Side-chain changes in a minibinder against a bacterial BLUF domain protein

The surface covered by the binder was a largely nonpolar stretch of β-sheet, with adjoining loops and helices, on a bacterial BLUF domain-containing protein. The binder was a three-helix design of 74 residues. All structures and effects on binding described here were inferred by computation, and none was observed experimentally.

Target sequence: MNPVTIIYASSAVTRMTDHQLADILRVSVKNNQRDNITGILVYKEGNFMQVLEGDEDMVGKTHAKILADPRHKGVITLIRKPIKNRVFNTWAMGFKNADKLSIDEKKHCSDFLDRPLTDDKYVKDPSIAIRLLLTFNNSIR

Starting binder sequence: GKLTPEQQQFVDLVDDIFEAAFKQIKKNRNDPEKVRILAAALRMLVGDLPYPPAIRKEIIKKREERRAKYLGNE

Co-folded model of the target and the binder:
Amino acid sequence: MNPVTIIYASSAVTRMTDHQLADILRVSVKNNQRDNITGILVYKEGNFMQVLEGDEDMVGKTHAKILADPRHKGVITLIRKPIKNRVFNTWAMGFKNADKLSIDEKKHCSDFLDRPLTDDKYVKDPSIAIRLLLTFNNSIR
Amino acid sequence: GKLTPEQQQFVDLVDDIFEAAFKQIKKNRNDPEKVRILAAALRMLVGDLPYPPAIRKEIIKKREERRAKYLGNE
Repeated sequence: MNPVTIIYASSAVTRMTDHQLADILRVSVKNNQRDNITGILVYKEGNFMQVLEGDEDMVGKTHAKILADPRHKGVITLIRKPIKNRVFNTWAMGFKNADKLSIDEKKHCSDFLDRPLTDDKYVKDPSIAIRLLLTFNNSIR
Repeated sequence: GKLTPEQQQFVDLVDDIFEAAFKQIKKNRNDPEKVRILAAALRMLVGDLPYPPAIRKEIIKKREERRAKYLGNE
């Protein structure tokens, strides 16, 4: 069976703090590794856009949990279709906080862009993962 | 130059998102909250993702083509 992609946009109910975003990322990486889901989450000024890729059943279950998540509202599904190949093969959950990109964070993201987010240090220190997810350079190279 | 297969796949995905988003903006033009959410997604795709220069030009071109197709009041 071909993997499925689901892409949606939504609005956070309230502006997210760095701690809230780190918690979302930590839980998402853990669950997506378990479920063989890859993708990316982009956050800017109270808005989310997310890509999920994986087995149809697993991505569907994850999407249903997202629709029920009270931390956001107005979920609009943009894409739901089979794909031949994953776009985000090495990313259990990529993350971009477009509000927070600094010169130093761009440099740190560049240094770590060739590493998968399944690396244990990202799970143990979510602040490093947030820094690494402020750019998509590895996902398109 | 030429896009790699991975770069082309990504451009195609972003183009699919543009098509879906502009189509939904047209359908939901009387729902300001939905339009706002869709517009934010479009801005994130164009303005906030770090693209190589060759991809950024193609992304902007696809955005304008899809905007014209669904909102084509120019």

At the outset, the binder's first helix lay along target Ile7, Leu78, Lys81 and Val87, while its second ran from target Ile76 towards Met49 and Lys44. Each trial altered the running best and was compared with it. Changes always refer to binder positions.

Trial 1. F10Y improved predicted binding. In the first helix, Phe10 had only grazed target Val87 and Ile140, whereas Tyr10 rested against Val87. The binder also shifted, bringing its Gln9 more closely against target Asn85. No hydrogen bond appeared for the new hydroxyl, so the benefit may have come from the altered seating. This variant became the running best.

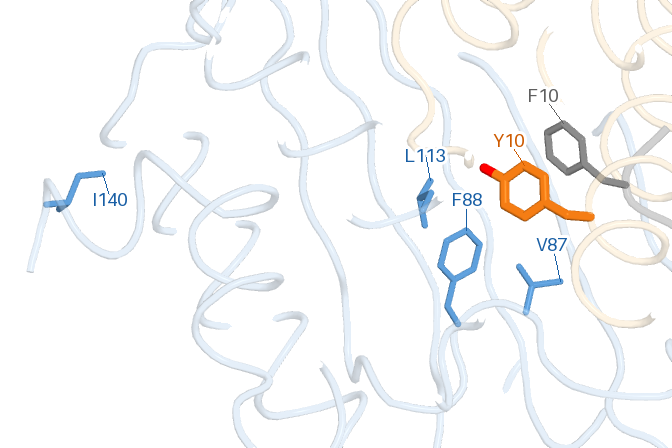
F10Y near target Val87, Phe88 and Ile140, with the old side chain in gray, the new in orange and target residues in blue. Throughout, dashed lines are the polar contacts of just the one model drawn; the description keeps to bonds found in a majority of the models.

Trial 2. E33M/L38I/L49I/A54K was predicted to weaken binding greatly. Met33 skimmed target Lys73 as Glu33 had, Ile38 still met target Ile76, and Lys54 found no steady partner. Loop residue Ile49 settled against target Val42, but the binder moved, separating its Met44 from target Met49 and its Pro50 from target Ile40. Those nonpolar losses may have outweighed the local gain.

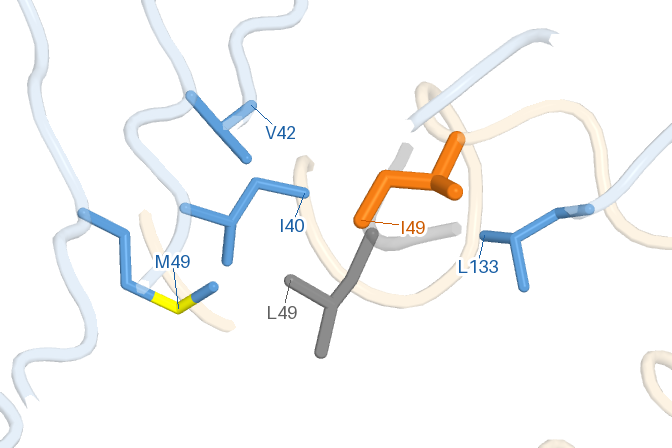
L49I beside target Ile40, Val42, Met49 and Leu133.

Trial 3. With Q9Y/Y10M/K34I/I37D, predicted binding was sharply reduced, and the variant could not be placed reliably. In the second helix, Ile37 had nestled among target Ala9, Ser10, Ser11, Gly74 and Ile76. Burying a carboxylate there would probably be costly, although the other changes also disturbed residues touching target Asn85, Val87 and Ile76.

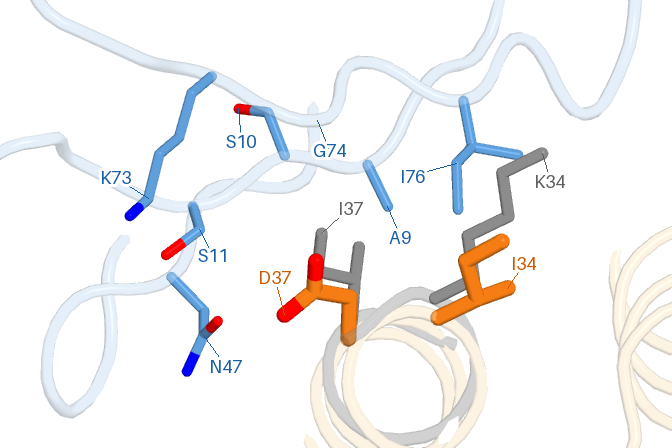
I37D and K34I near target Ala9, Ser10, Ser11 and Ile76, with the variant laid onto the earlier pose.

Trial 4. A21G/M44A/P50T/A54V reduced predicted binding. Met44 had spread across target Val42, Lys44, Asn47 and Met49, but alanine reached only Lys44. Thr50 gave up the proline's contacts with target Ile40 and Leu133, and in the shifted complex binder Asp48 lost its salt bridge to Lys44. Lost nonpolar coverage was a plausible cause, though glycine may also have loosened the first helix.

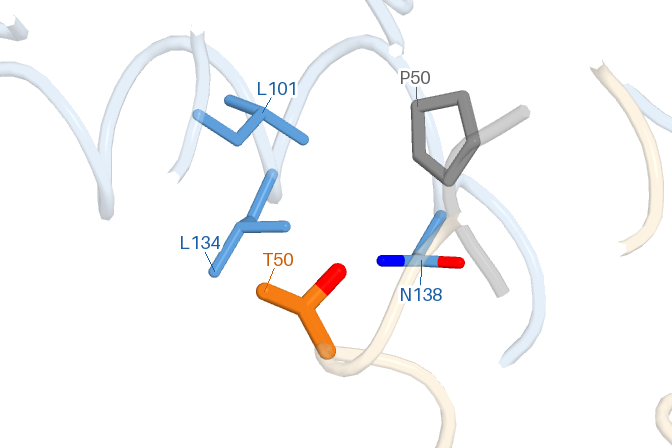
P50T with target Leu101, Leu134 and Asn138, the old binder laid onto the new pose.

Trial 5. Y10R/A21E/L49G/P52L produced a large reduction in predicted binding and left no dependable model of the complex. It put charges beside nonpolar target residues, Arg10 by Val87 and Glu21 by Leu78. Gaining a glycine and losing a proline may also have slackened the loop after the second helix, but these effects could not be separated.

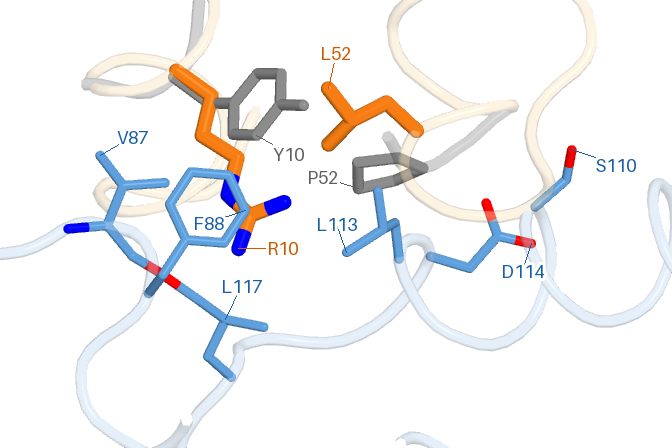
Y10R and P52L with target Val87, Phe88, Leu113 and Leu117, the variant laid onto the earlier pose.

Trial 6. Predicted binding fell steeply with Q9Y/I37H/M44V/D48E, and the binder's position became uncertain. A polar imidazole may have fitted poorly in the niche of Ile37, while valine lacked the reach of Met44 across the sheet. Glu48 kept the charge that had paired with target Lys44, but whether the bridge survived was unknown.

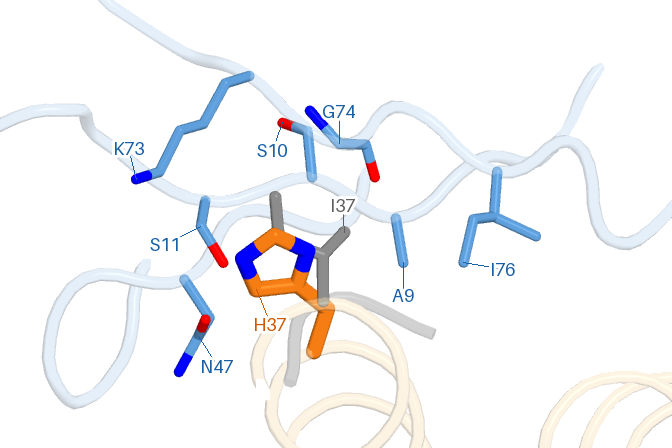
I37H among target Ala9, Ser10, Ser11, Gly74 and Ile76.

Trial 7. Q9N/Y10H/A40L/P50Q was predicted to weaken binding substantially. The shorter Asn9 lost the hydrogen bond to the backbone of target Asn85, and Gln50 left target Ile40 and Leu133. His10 and Leu40 kept their predecessors' partners, target Val87 and Asn47. The binder's rearrangement also brought its Arg43 near target Lys44, probably adding repulsion to these losses.

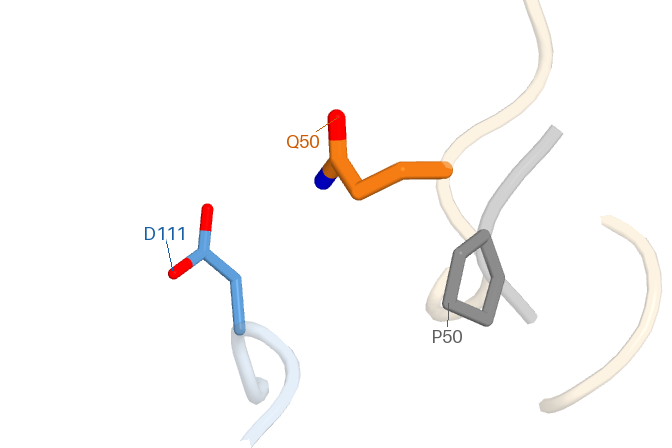
P50Q with target Asp111, the old binder laid onto the new pose.

Trial 8. Under D16L/I17L/R56D, predicted binding was reduced. Leu17 extended the isoleucine's contact with target Ile7 to Leu78 and Ile79, and Leu16 also met Ile79, but the salt bridge from Asp16 to target Lys81 was gone. Position 56 had no steady partner in either form. The added nonpolar contact may have been poor compensation for the ion pair.

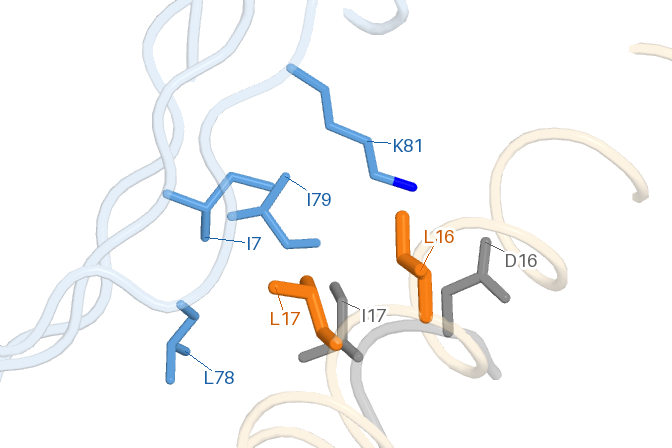
I17L and D16L beside target Ile7, Leu78, Ile79 and Lys81, the old binder laid onto the new pose.

Trial 9. Q24N/I37M/L38Y greatly reduced predicted binding. Asn24, shorter by a methylene, did not retain the hydrogen bond from Gln24 to the backbone of target Thr77. Met37 kept target Ala9, Ser10 and Ile76 but lost Ser11 and Gly74, suggesting that an unbranched chain filled the niche less well. Tyr38 reached target Leu78, yet the binder shifted and its Lys34 left Ile76.

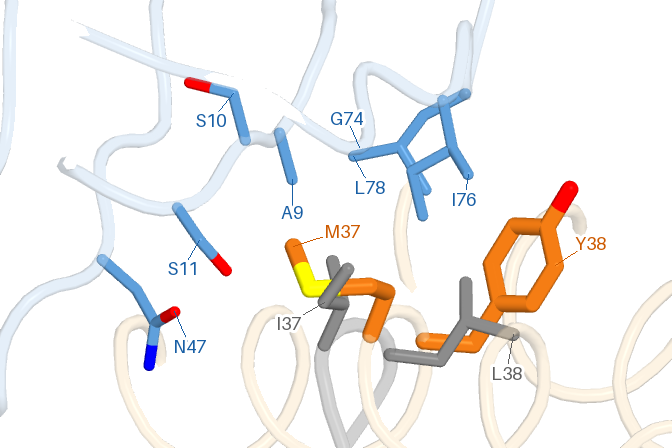
I37M and L38Y near target Ala9, Ser10, Ser11, Ile76 and Leu78.

Trial 10. A20L alone was predicted to weaken binding. Both side chains lay against target Leu78, so the extra bulk brought no new partner, although binder Asp48 gained contact with target Lys96. The contacts did not explain the decline; the first helix may simply have sat too near the sheet for a leucine.

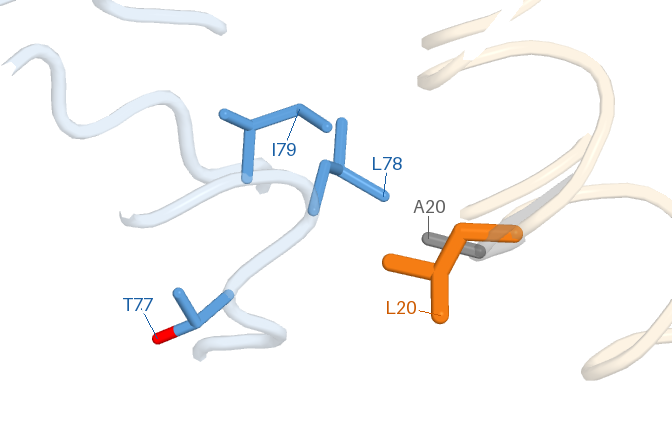
A20L opposite target Thr77, Leu78 and Ile79.

Trial 11. For Y10H/L38Y/L45T/P50H, predicted binding was much reduced, and no trustworthy arrangement emerged. Leu45 had covered target Met49, and Pro50 had lain against target Ile40 and Leu133. More polar replacements probably suited those surfaces poorly, but the changes facing target Val87 and Ile76 could also have contributed.

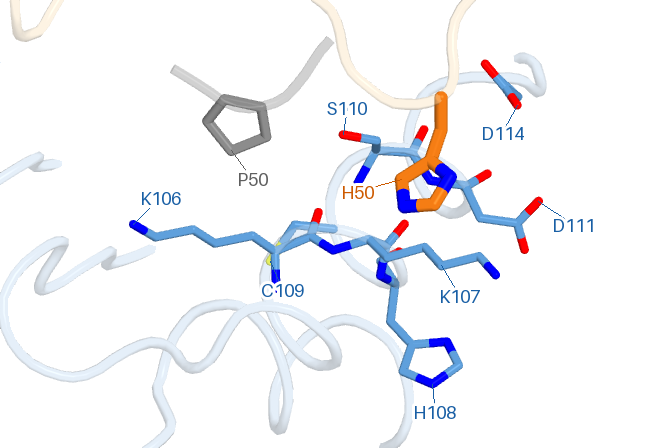
P50H with target residues Lys106 to Asp111 and Asp114, the variant laid onto the earlier pose.

Trial 12. The single change Y51R reduced predicted binding. Loop residue Tyr51 had no steady target contact, whereas arginine formed a hydrogen bond to the backbone of target Arg141. The binder moved, and its Leu13 and Phe18 gained nonpolar contacts. These gains left the result unexplained, though the tyrosine may have supported the binder's own loop.

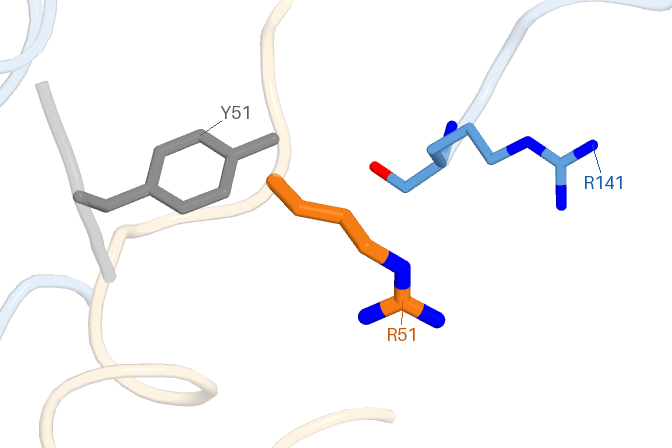
Y51R with target Arg141, the old binder laid onto the new pose.

Trial 13. I37A by itself was predicted to weaken binding severely. Alanine retained only target Ser10, abandoning Ala9, Ser11, Gly74 and Ile76. New contacts in the shifted complex, including a salt bridge from binder Glu33 to target Lys73, did not make up the deficit. This isolated change supported the inference that the branched side chain of Ile37 anchored the second helix.

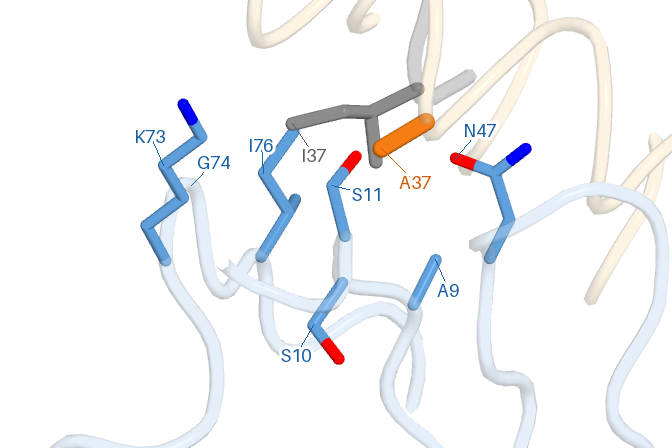
I37A among target Ala9, Ser10, Ser11, Gly74 and Ile76.

Trial 14. With I17L/R43K/A68E, predicted binding was improved. Leu17 again added target Leu78 and Ile79 to its contact with Ile7, this time with binder Asp16 intact. Lys43 formed a salt bridge with target Glu45, where arginine had lacked a steady partner, while Glu68 stayed clear of the target. Either the nonpolar contact or the ion pair could have helped, and the whole set entered the running best.

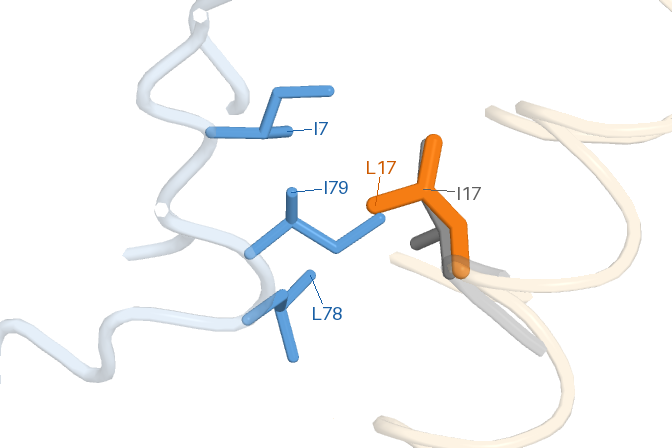
I17L against target Ile7, Leu78 and Ile79.

Trial 15. Y10F/L17I/R63Y/R66H was predicted to strengthen binding. Phe10 touched target Val87 and Phe88 just as tyrosine had by then, and Ile17 withdrew to Ile7 alone. In the third helix, Tyr63 made a hydrogen bond to the backbone of target Leu133 that arginine had not, while His66 had no steady partner. The binder repositioned, its Ile25 meeting target Ile130 and its Pro32 meeting Pro126, although Lys43 lost its salt bridge. Engagement of this target helix may have explained the gain, but no change was isolated. All four were carried forward.

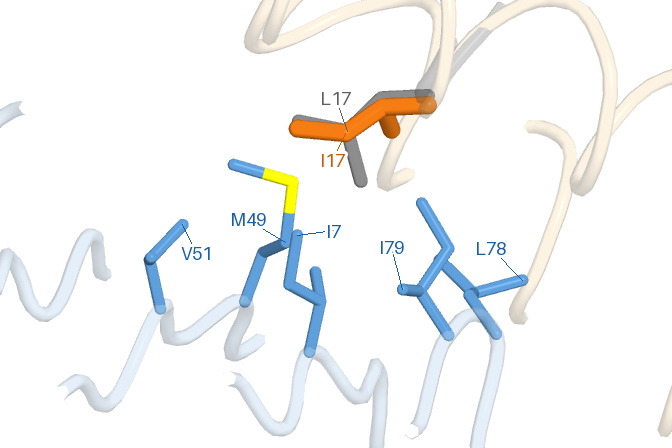
L17I near target Ile7, Met49, Val51, Leu78 and Ile79, the old binder laid onto the new pose.

Trial 16. Q24L left predicted binding essentially unchanged. Leucine forfeited the hydrogen bond to target Thr77 and merely brushed that strand. Elsewhere, binder Arg67 bonded to the backbone of target Phe136, while binder Glu64 lost its hold on Asn137. The Gln24 bond therefore seemed dispensable in this setting, but the running best kept glutamine.

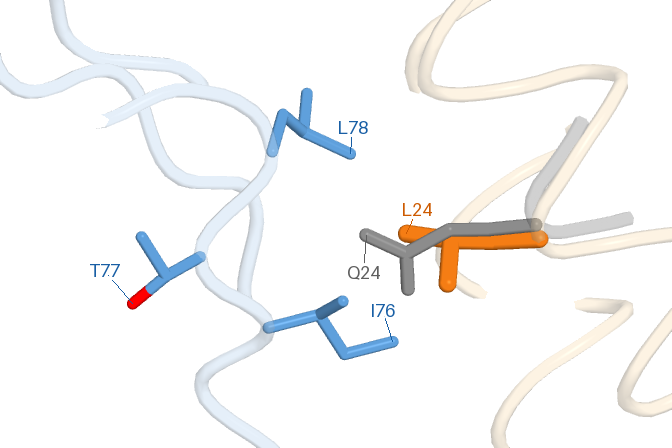
Q24L beside target Ile76, Thr77 and Leu78.

Trial 17. A large reduction in predicted binding followed F10Y/L13W/L45Y/E74F. Trp13 added target Ile7 to the leucine's partners, and Tyr45 reached beyond target Met49 to Ile7 and Leu78. Tyr10 lost target Phe88, while Phe74 lay against target Ile130 as glutamate had. Two larger rings converging on Ile7 may have crowded the interface despite touching more of it.

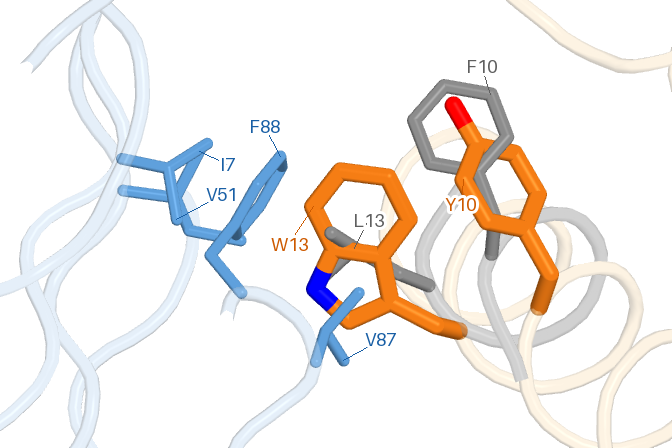
L13W and F10Y near target Ile7, Val51, Val87 and Phe88.

Trial 18. I17L/R36Y/K43S was predicted to weaken binding. Leu17 regained target Leu78 and Ile79. Tyr36 stayed against target Leu117 but exchanged the arginine's hydrogen bond to Ser11 for one to Asn47. Ser43 removed a like charge near target Lys44 and touched Phe112 instead of Leu113. With gains and losses mixed, the contacts offered no clear cause.

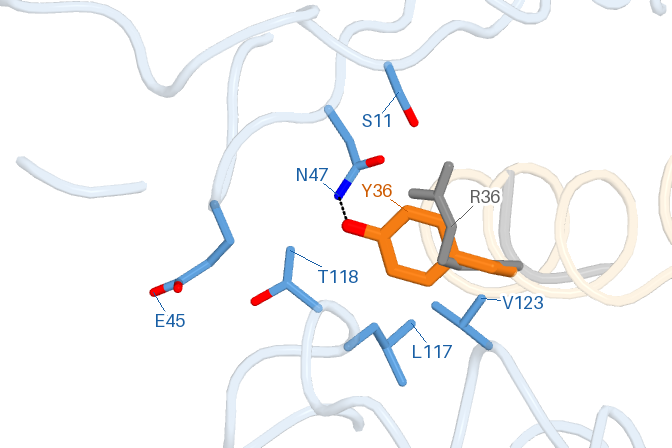
R36Y near target Ser11, Glu45, Asn47 and Leu117.

The best design overall came from trial 15 and differed from the start by R43K/R63Y/R66H/A68E. Its predicted binding was greatly improved over the start, and its interface was modelled with confidence.

Final binder sequence: GKLTPEQQQFVDLVDDIFEAAFKQIKKNRNDPEKVRILAAALKMLVGDLPYPPAIRKEIIKKYEEHREKYLGNE

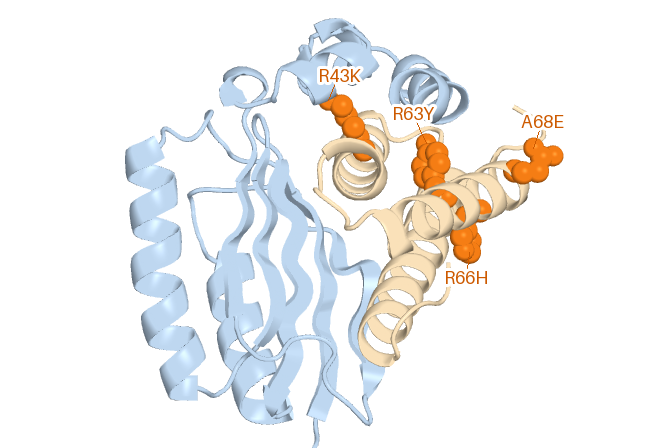
The whole final complex, with the target in pale blue, the binder in pale orange and side chains differing from the start as orange spheres.

The predictions favored, most clearly, a branched nonpolar side chain at binder position 37, with isoleucine filling the niche between target Ala9, Ser11 and Ile76. Alanine was preferred to leucine at position 20, opposite target Leu78. On evidence from combined changes, they also favored a long, flexible Met44 over target Val42, aliphatic Leu13 and Leu45 on the sheet, and Asp16 and Asp48 opposite target Lys81 and Lys44. Phenylalanine or tyrosine at position 10, and isoleucine or leucine at 17, each appeared in improved designs, while position 24 tolerated leucine.

The best model also engaged the target's terminal helix, with binder Ile25 and Val35 against Ile130, binder Tyr63 and Arg67 bonding to the backbone of Leu133, and binder Glu64 pairing with Arg141. The predictions disfavored shrinking position 37 or replacing Tyr51 with arginine, as well as combinations that placed polar groups on nonpolar patches, replaced Pro50 or crowded the sheet with large rings. Additional contacts alone were no guarantee of stronger predicted binding.